Student: The target is a biotin/lipoate A/B protein ligase from Burkholderiales, or possibly one domain of it: MIAGAGVRAKTGAAVEQDWNERQLAQQVRAAVWQVWTYLEPSIVLGCSQRTMLPAAGAHRGREVLLRRSGGGAVLAGPWMLGLSVALPVGHGLWSPDVIASYRWLGELLAAVLREGGVLASALPPPQARAMAPTDGLQWACFGGLSPWEVVAGGRKIAGLAQVRSRNGVLLSAGVLLSAPDWALLCTVLGRPPAQIASLASVTTSWAEQNGDTAMAAALPQHLDAGLRAALRAGEISGG

The starting minibinder is: MNEAERLLEAFKEQFPGYEILEIRGAGDDGTLTLSVKNKSGDRYLAVVMLRDGDITYSIEPDWDSDE

Predicted structure:
Amino acid sequence: MIAGAGVRAKTGAAVEQDWNERQLAQQVRAAVWQVWTYLEPSIVLGCSQRTMLPAAGAHRGREVLLRRSGGGAVLAGPWMLGLSVALPVGHGLWSPDVIASYRWLGELLAAVLREGGVLASALPPPQARAMAPTDGLQWACFGGLSPWEVVAGGRKIAGLAQVRSRNGVLLSAGVLLSAPDWALLCTVLGRPPAQIASLASVTTSWAEQNGDTAMAAALPQHLDAGLRAALRAGEISGG
Amino acid sequence: MNEAERLLEAFKEQFPGYEILEIRGAGDDGTLTLSVKNKSGDRYLAVVMLRDGDITYSIEPDWDSDE
């Protein structure tokens, strides 16, 4: 069974993280999803990154959140689309294999990007391992490359994360529409200025890959439709 | 058994196919961080978190490993 959802536009990252946490607070009974767009920049730290929280006043008025999923820091903002999917245990897209659980989502994202002319692929574990970024950038989500994350032009364009419990799984993703303000991320988190250029060099975006401009404006709706179709198909085949 | 030991045992039960290589850290916030390896030999960082009585798991690549 799927419960559905849609696109939630111009929300804060805090709303997304609260929504994500609520999905696993009790047994997931039906697949639910959301596509997120963001109005203002927000920094979201992975669950293991509490020590990176800036001191009061040092965050320069920027929202800095701690999420329940692992991975590195994300700078959410108008350059990015977010998405969240909660699956019941036993759904056709649910897998006991944590790494394999990313595959369908990475491939869906790559397929949607290719529809817009962005030559994207989701990287299996050996290829992701071979393309792993240089030391010093692992604190940033987009400074690393995990299995089934999406690349275009040899650089990361979409990141994936998950959290699991006895209640189900919550998968999340971020897709870059344009270049993030890497200087903002590095400044707020006290990272060396040289890492600004480093992050730019290992990442790419829809705009940089010359994605279809008309489709870019409708990309949240394309992702919503793709998620709905995949989740319906997974219910039928896995049911 | 202390909180870190409980989280360690929960991880072992939930992911029996993973070998624990190292305990990277245990936070006073109910977080246990482990270096682990799956049956294929791929290395990961596992984060086990206890919050409000629930245990959650996040597994991500371990880019710090020298294997």

Where do they meet?

Tutor: The binder's fourth strand pairs with the target's strand at Arg164. Nearby, the target offers greasy Val98 and Ile99, exposed backbone at Gly70 and Gly71, and several arginines. All structures and binding effects here come from computation, not measurement. Each mutant is compared with the template, the best design so far.

Student: Which way, if any, would the binder changes p.Val47Lys and p.Ile55Val move binding?

Tutor: Downward, by prediction. Lys47 keeps valine's contact with the target's Cys47 and adds a hydrogen bond to Ser48, while position 55 only grazes the target either way. These contacts don't explain the drop.

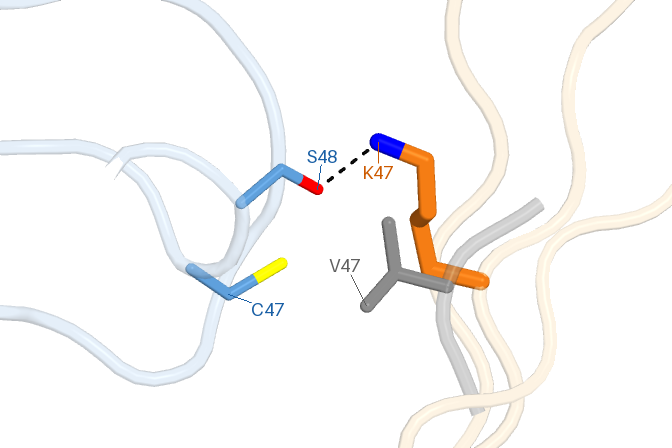
p.Val47Lys beside the target's Cys47 and Ser48, with the old side chain gray, the new orange and target residues blue. The close-ups each come from a single predicted structure, whose polar contacts are dashed; the text counts only contacts that most of the models share.

Student: Is the mutant with p.Ile55Leu and p.Pro61Lys expected to bind less well than the template?

Tutor: Yes, far weaker binding is predicted. In the template, loop residue Pro61 rests against the target's Ser146, and Ile55 makes little contact. The mutant has no reliable pose, so I can only guess that proline's rigidity matters.

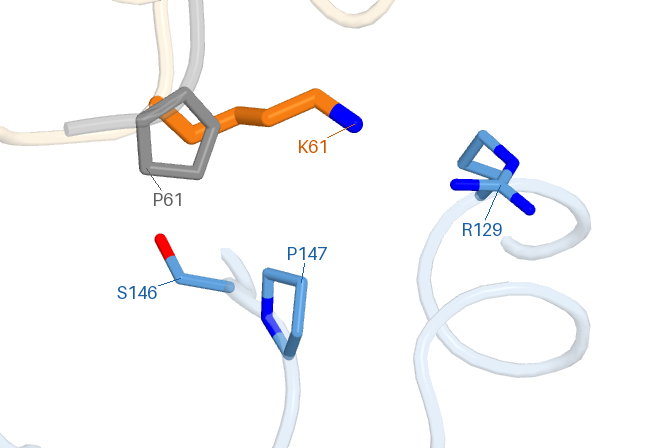
p.Pro61Lys with the target's Arg129, Ser146 and Pro147.

Student: Is it true that p.Trp63His with p.Asp64Phe would leave binding unaffected?

Tutor: No, predicted binding drops. In the binder's tail, Trp63 covers the target's Ala132, Gln138 and Leu145; histidine reaches just Gln138 and Gly144, perhaps being too small. Phe64 loses aspartate's faint touch on Gln138.

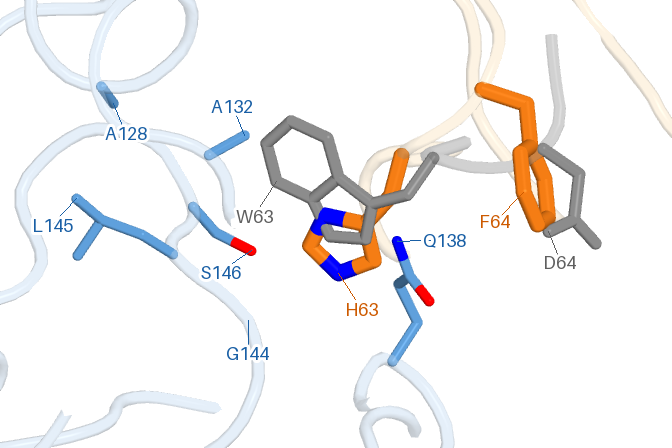
p.Trp63His and p.Asp64Phe near the target's Ala132, Gln138, Gly144 and Leu145.

Student: In what direction would p.Asp42Phe and p.Asp64Glu push binding?

Tutor: Down, in the model. On the third strand, Phe42 trades a salt bridge with the target's Arg129 for contact with Pro125, possibly a poor exchange. Glu64 finds no lasting partner.

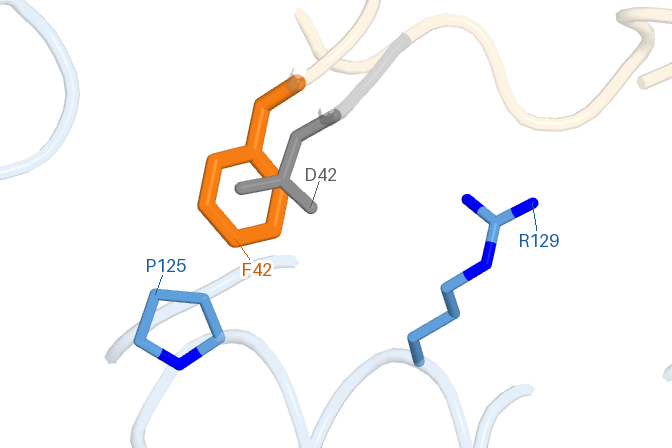
p.Asp42Phe with the target's Pro125 and Arg129.

Student: Is p.Trp63Tyr with p.Asp64Glu predicted to bind less well than the template?

Tutor: No, comparable binding is expected. Tyr63 keeps tryptophan's partners and hydrogen-bonds to the target backbone at Leu145 and Ser146, so a different large ring seems acceptable. Glu64, like aspartate, just brushes Gln138.

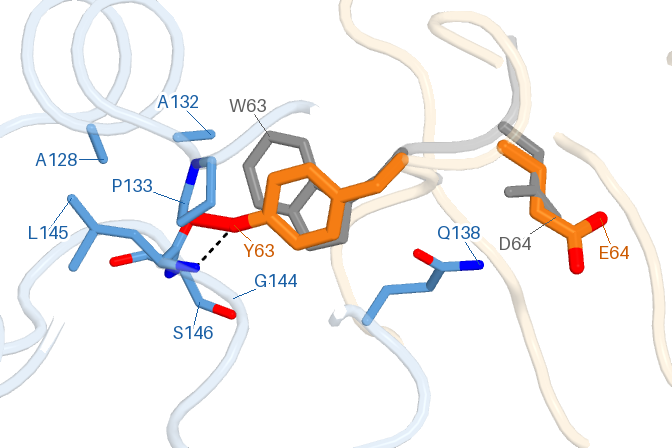
p.Trp63Tyr and p.Asp64Glu near the target's Ala132, Gln138, Leu145 and Ser146.

Student: Would binding be unaffected by p.Tyr44Asn and p.Trp63Met?

Tutor: No, it is expected to fall. Asn44 gives up tyrosine's contact with the target's Ile99, and Met63 holds only Gln138. Losing either ring's nonpolar surface could be responsible.

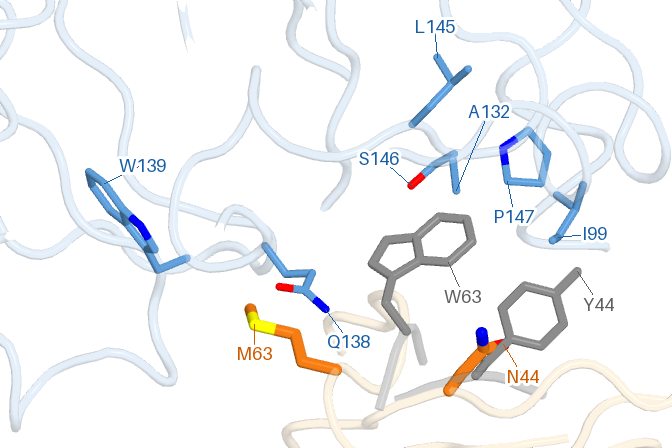
p.Tyr44Asn and p.Trp63Met near the target's Ile99, Ala132, Gln138 and Leu145.

Student: Where would p.Asp42Lys and p.Glu60Asp take binding?

Tutor: Lower, the model says. Lys42 loses the bridge to the target's Arg129, whose charge it now shares. Asp60, one carbon shorter than glutamate, apparently cannot reach the Gly71 backbone to keep that hydrogen bond.

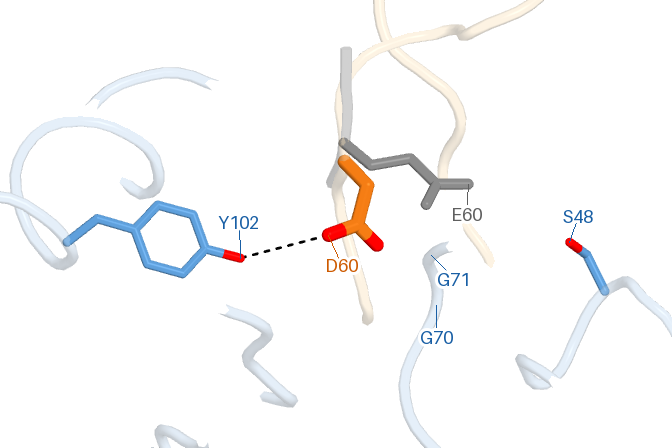
p.Glu60Asp with the target's Ser48, Gly70, Gly71 and Tyr102.

Student: Are p.Tyr57Met and p.Ser58Val together expected to weaken binding?

Tutor: Yes, weaker binding is predicted. Met57 preserves the backbone pairing with the target's Arg164. Val58 nestles against Cys47, Ser69, Gly70 and Val163 but, lacking a hydroxyl, forfeits serine's hydrogen bonds to the Gly70 and Gln162 backbone. That may be the cost, though the binder's Phe15 also leaves Val98.

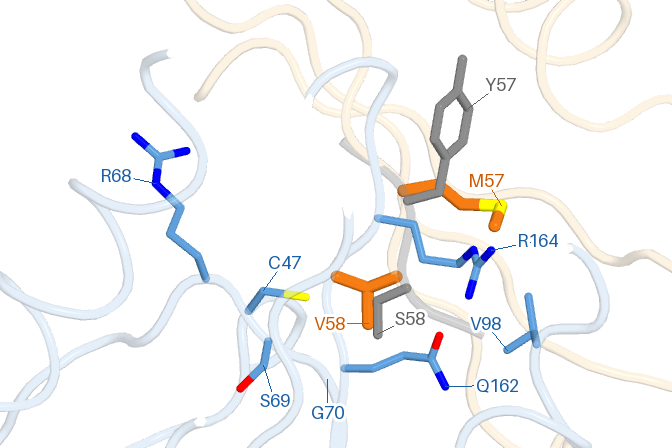
p.Tyr57Met and p.Ser58Val near the target's Cys47, Gly70, Gln162 and Arg164.

Student: Is binding indifferent to p.Asp42Tyr and p.Asp54Leu?

Tutor: No, predicted binding rises, and this becomes the template. Both aspartates surrender salt bridges, yet the target's arginines remain partners: Tyr42 lies against Pro125 and Arg129, and Leu54, on the fourth strand, against Leu24, Ser165 and Arg166. The binder's Thr56 also gains a hydrogen bond to Arg68. Arginine has a greasy stem, so packing may repay the lost charge pairs.

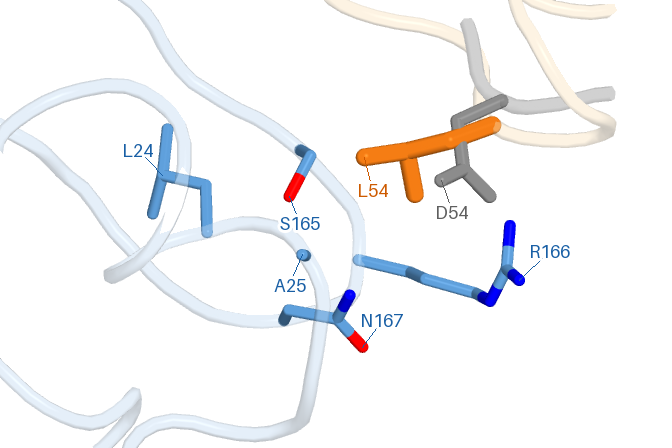
p.Asp54Leu with the target's Leu24, Ser165 and Arg166.

Student: How would p.Asp29Trp and p.Trp63Ser shift binding from there?

Tutor: Downward, as computed. Loop residue 29 exchanges its salt bridge with the target's Arg50 for packing, and Thr56 loses Arg68. Ser63 still meets Gln138, tryptophan's only partner in this template, though presumably with less surface.

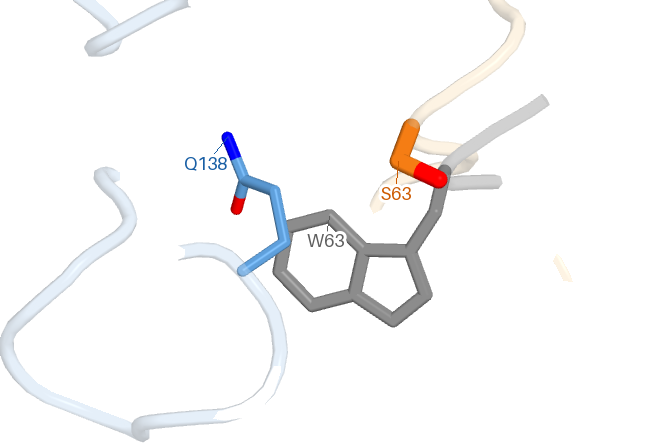
p.Trp63Ser with the target's Gln138.

Student: Is poorer binding predicted for p.Tyr42Ile and p.Leu54Glu?

Tutor: Yes, poorer binding is expected. Ile42 contacts the target's Ile99 instead of Pro125 and Arg129. Glu54 bridges to Arg166 and hydrogen-bonds to Asn167, but leaves Leu24, while Thr56 loses Arg68. The new polar bonds seemingly don't make up for that.

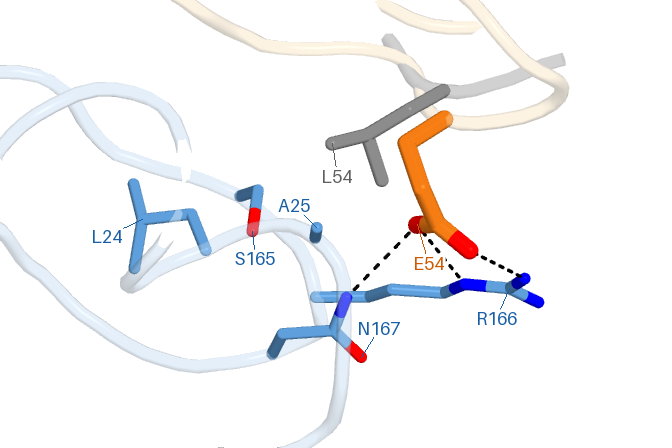
p.Leu54Glu with the target's Leu24, Arg166 and Asn167.

Student: Is it true that p.Arg51Lys and p.Leu54Asp would make no difference?

Tutor: No, predicted binding falls sharply. Lys51 mirrors arginine, bridging to the target's Glu21 and lying against the similarly charged Arg68. Asp54 loses leucine's packing without recovering its original bridge to Arg166, making it the likelier cause.

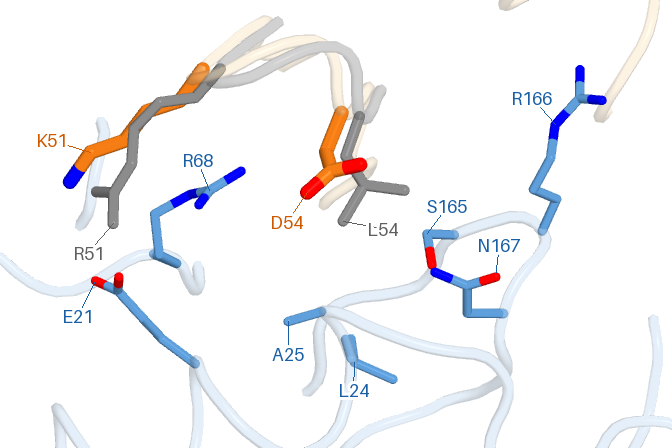
p.Arg51Lys and p.Leu54Asp near the target's Glu21, Leu24, Arg68 and Arg166.

Student: In what direction, if any, would p.Tyr57Trp and p.Trp63Tyr move binding?

Tutor: Upward, by prediction, giving a new template. Trp57 retains tyrosine's contacts with the target's Arg164, and its broader ring also reaches Val98. Tyr63 adds Pro133 to Gln138. The pose shifts: the binder's Tyr18 hydrogen-bonds to the Pro96 backbone and its Asn38 to Asp97, while Tyr42 leaves Arg129.

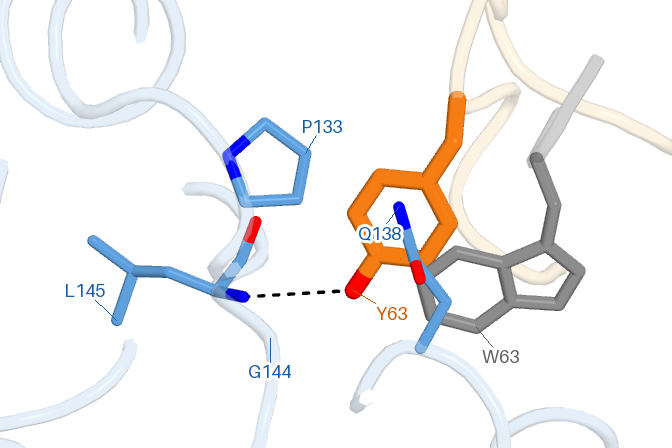
p.Trp63Tyr with the target's Pro133, Gln138 and Leu145.

Student: Is p.Trp57Tyr with p.Glu67Arg expected to bind less well?

Tutor: Yes, weaker binding is predicted. Tyr57 keeps the backbone pairing but no longer packs against the target's Val98 or Arg164. The pose moves again, and the Tyr18 and Asn38 hydrogen bonds vanish. Terminal residue 67 has no stable contact either way, so tryptophan probably supports that arrangement.

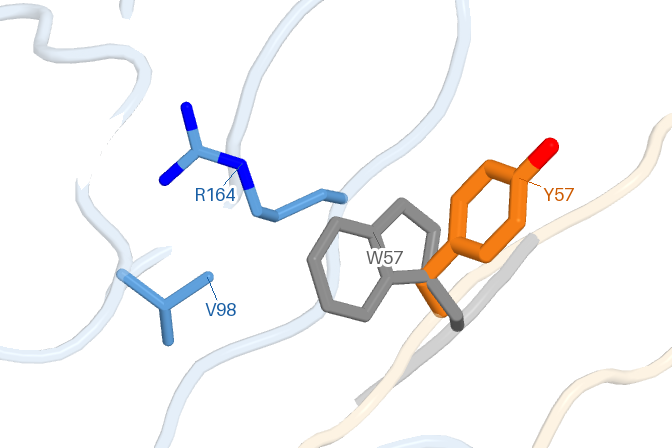
p.Trp57Tyr with the target's Val98 and Arg164.

Student: Would p.Ser40Asp and p.Arg51Glu leave binding unaffected?

Tutor: Yes, essentially unaffected in the model, so the template stays. Glu51 bridges to the target's Arg68 instead of Glu21, removing a repulsion. But Asp40 puts a negative charge near the target's Asp97, where serine made no steady contact, and Tyr63 loses Pro133. These effects may cancel.

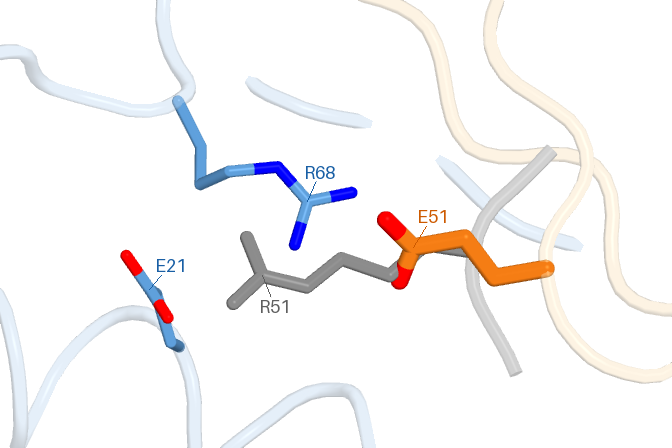
p.Arg51Glu with the target's Glu21 and Arg68.

Student: Which design is best overall?

Tutor: The one carrying p.Asp42Tyr, p.Asp54Leu, p.Tyr57Trp and p.Trp63Tyr, predicted to bind far better than the start, with a confidently modelled interface: MNEAERLLEAFKEQFPGYEILEIRGAGDDGTLTLSVKNKSGYRYLAVVMLRDGLITWSIEPDYDSDE

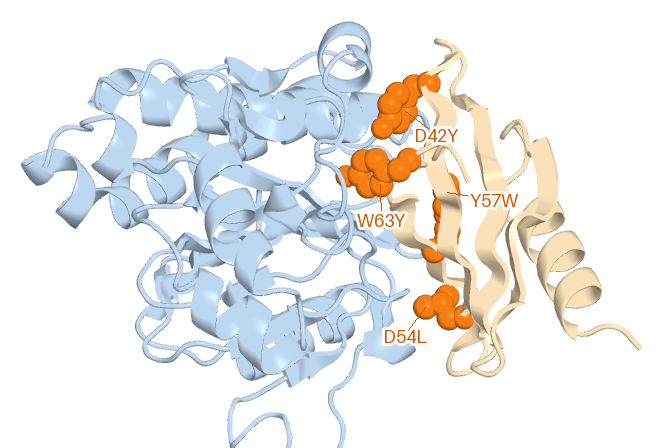
The final complex, with the target pale blue, the binder pale orange and side chains that differ from the start as orange spheres.

Student: So what does this target want from a binder?

Tutor: Changes come in pairs, so single positions remain inferences. The predictions favor a strand paired with the target's Arg164, carrying leucine at 54 against Ser165 and Arg166 and tryptophan at 57 over Val98. On that strand, Ser58 and Glu60 supply the hydroxyl and the reach to bond with target backbone around Gly70 and Gly71.

They also favor binder tyrosines at 42 and 44, which finally lie against the target's Ile99, a large aromatic at 63 beside Gln138, and keeping Pro61 and the Asp29 bridge to Arg50. Position 51 seems to accept either charge. They disfavor acids at 54, lysine at 42, and smaller side chains at 44, 57, 60 and 63. A nearby target arginine alone is no reason to add a negative charge.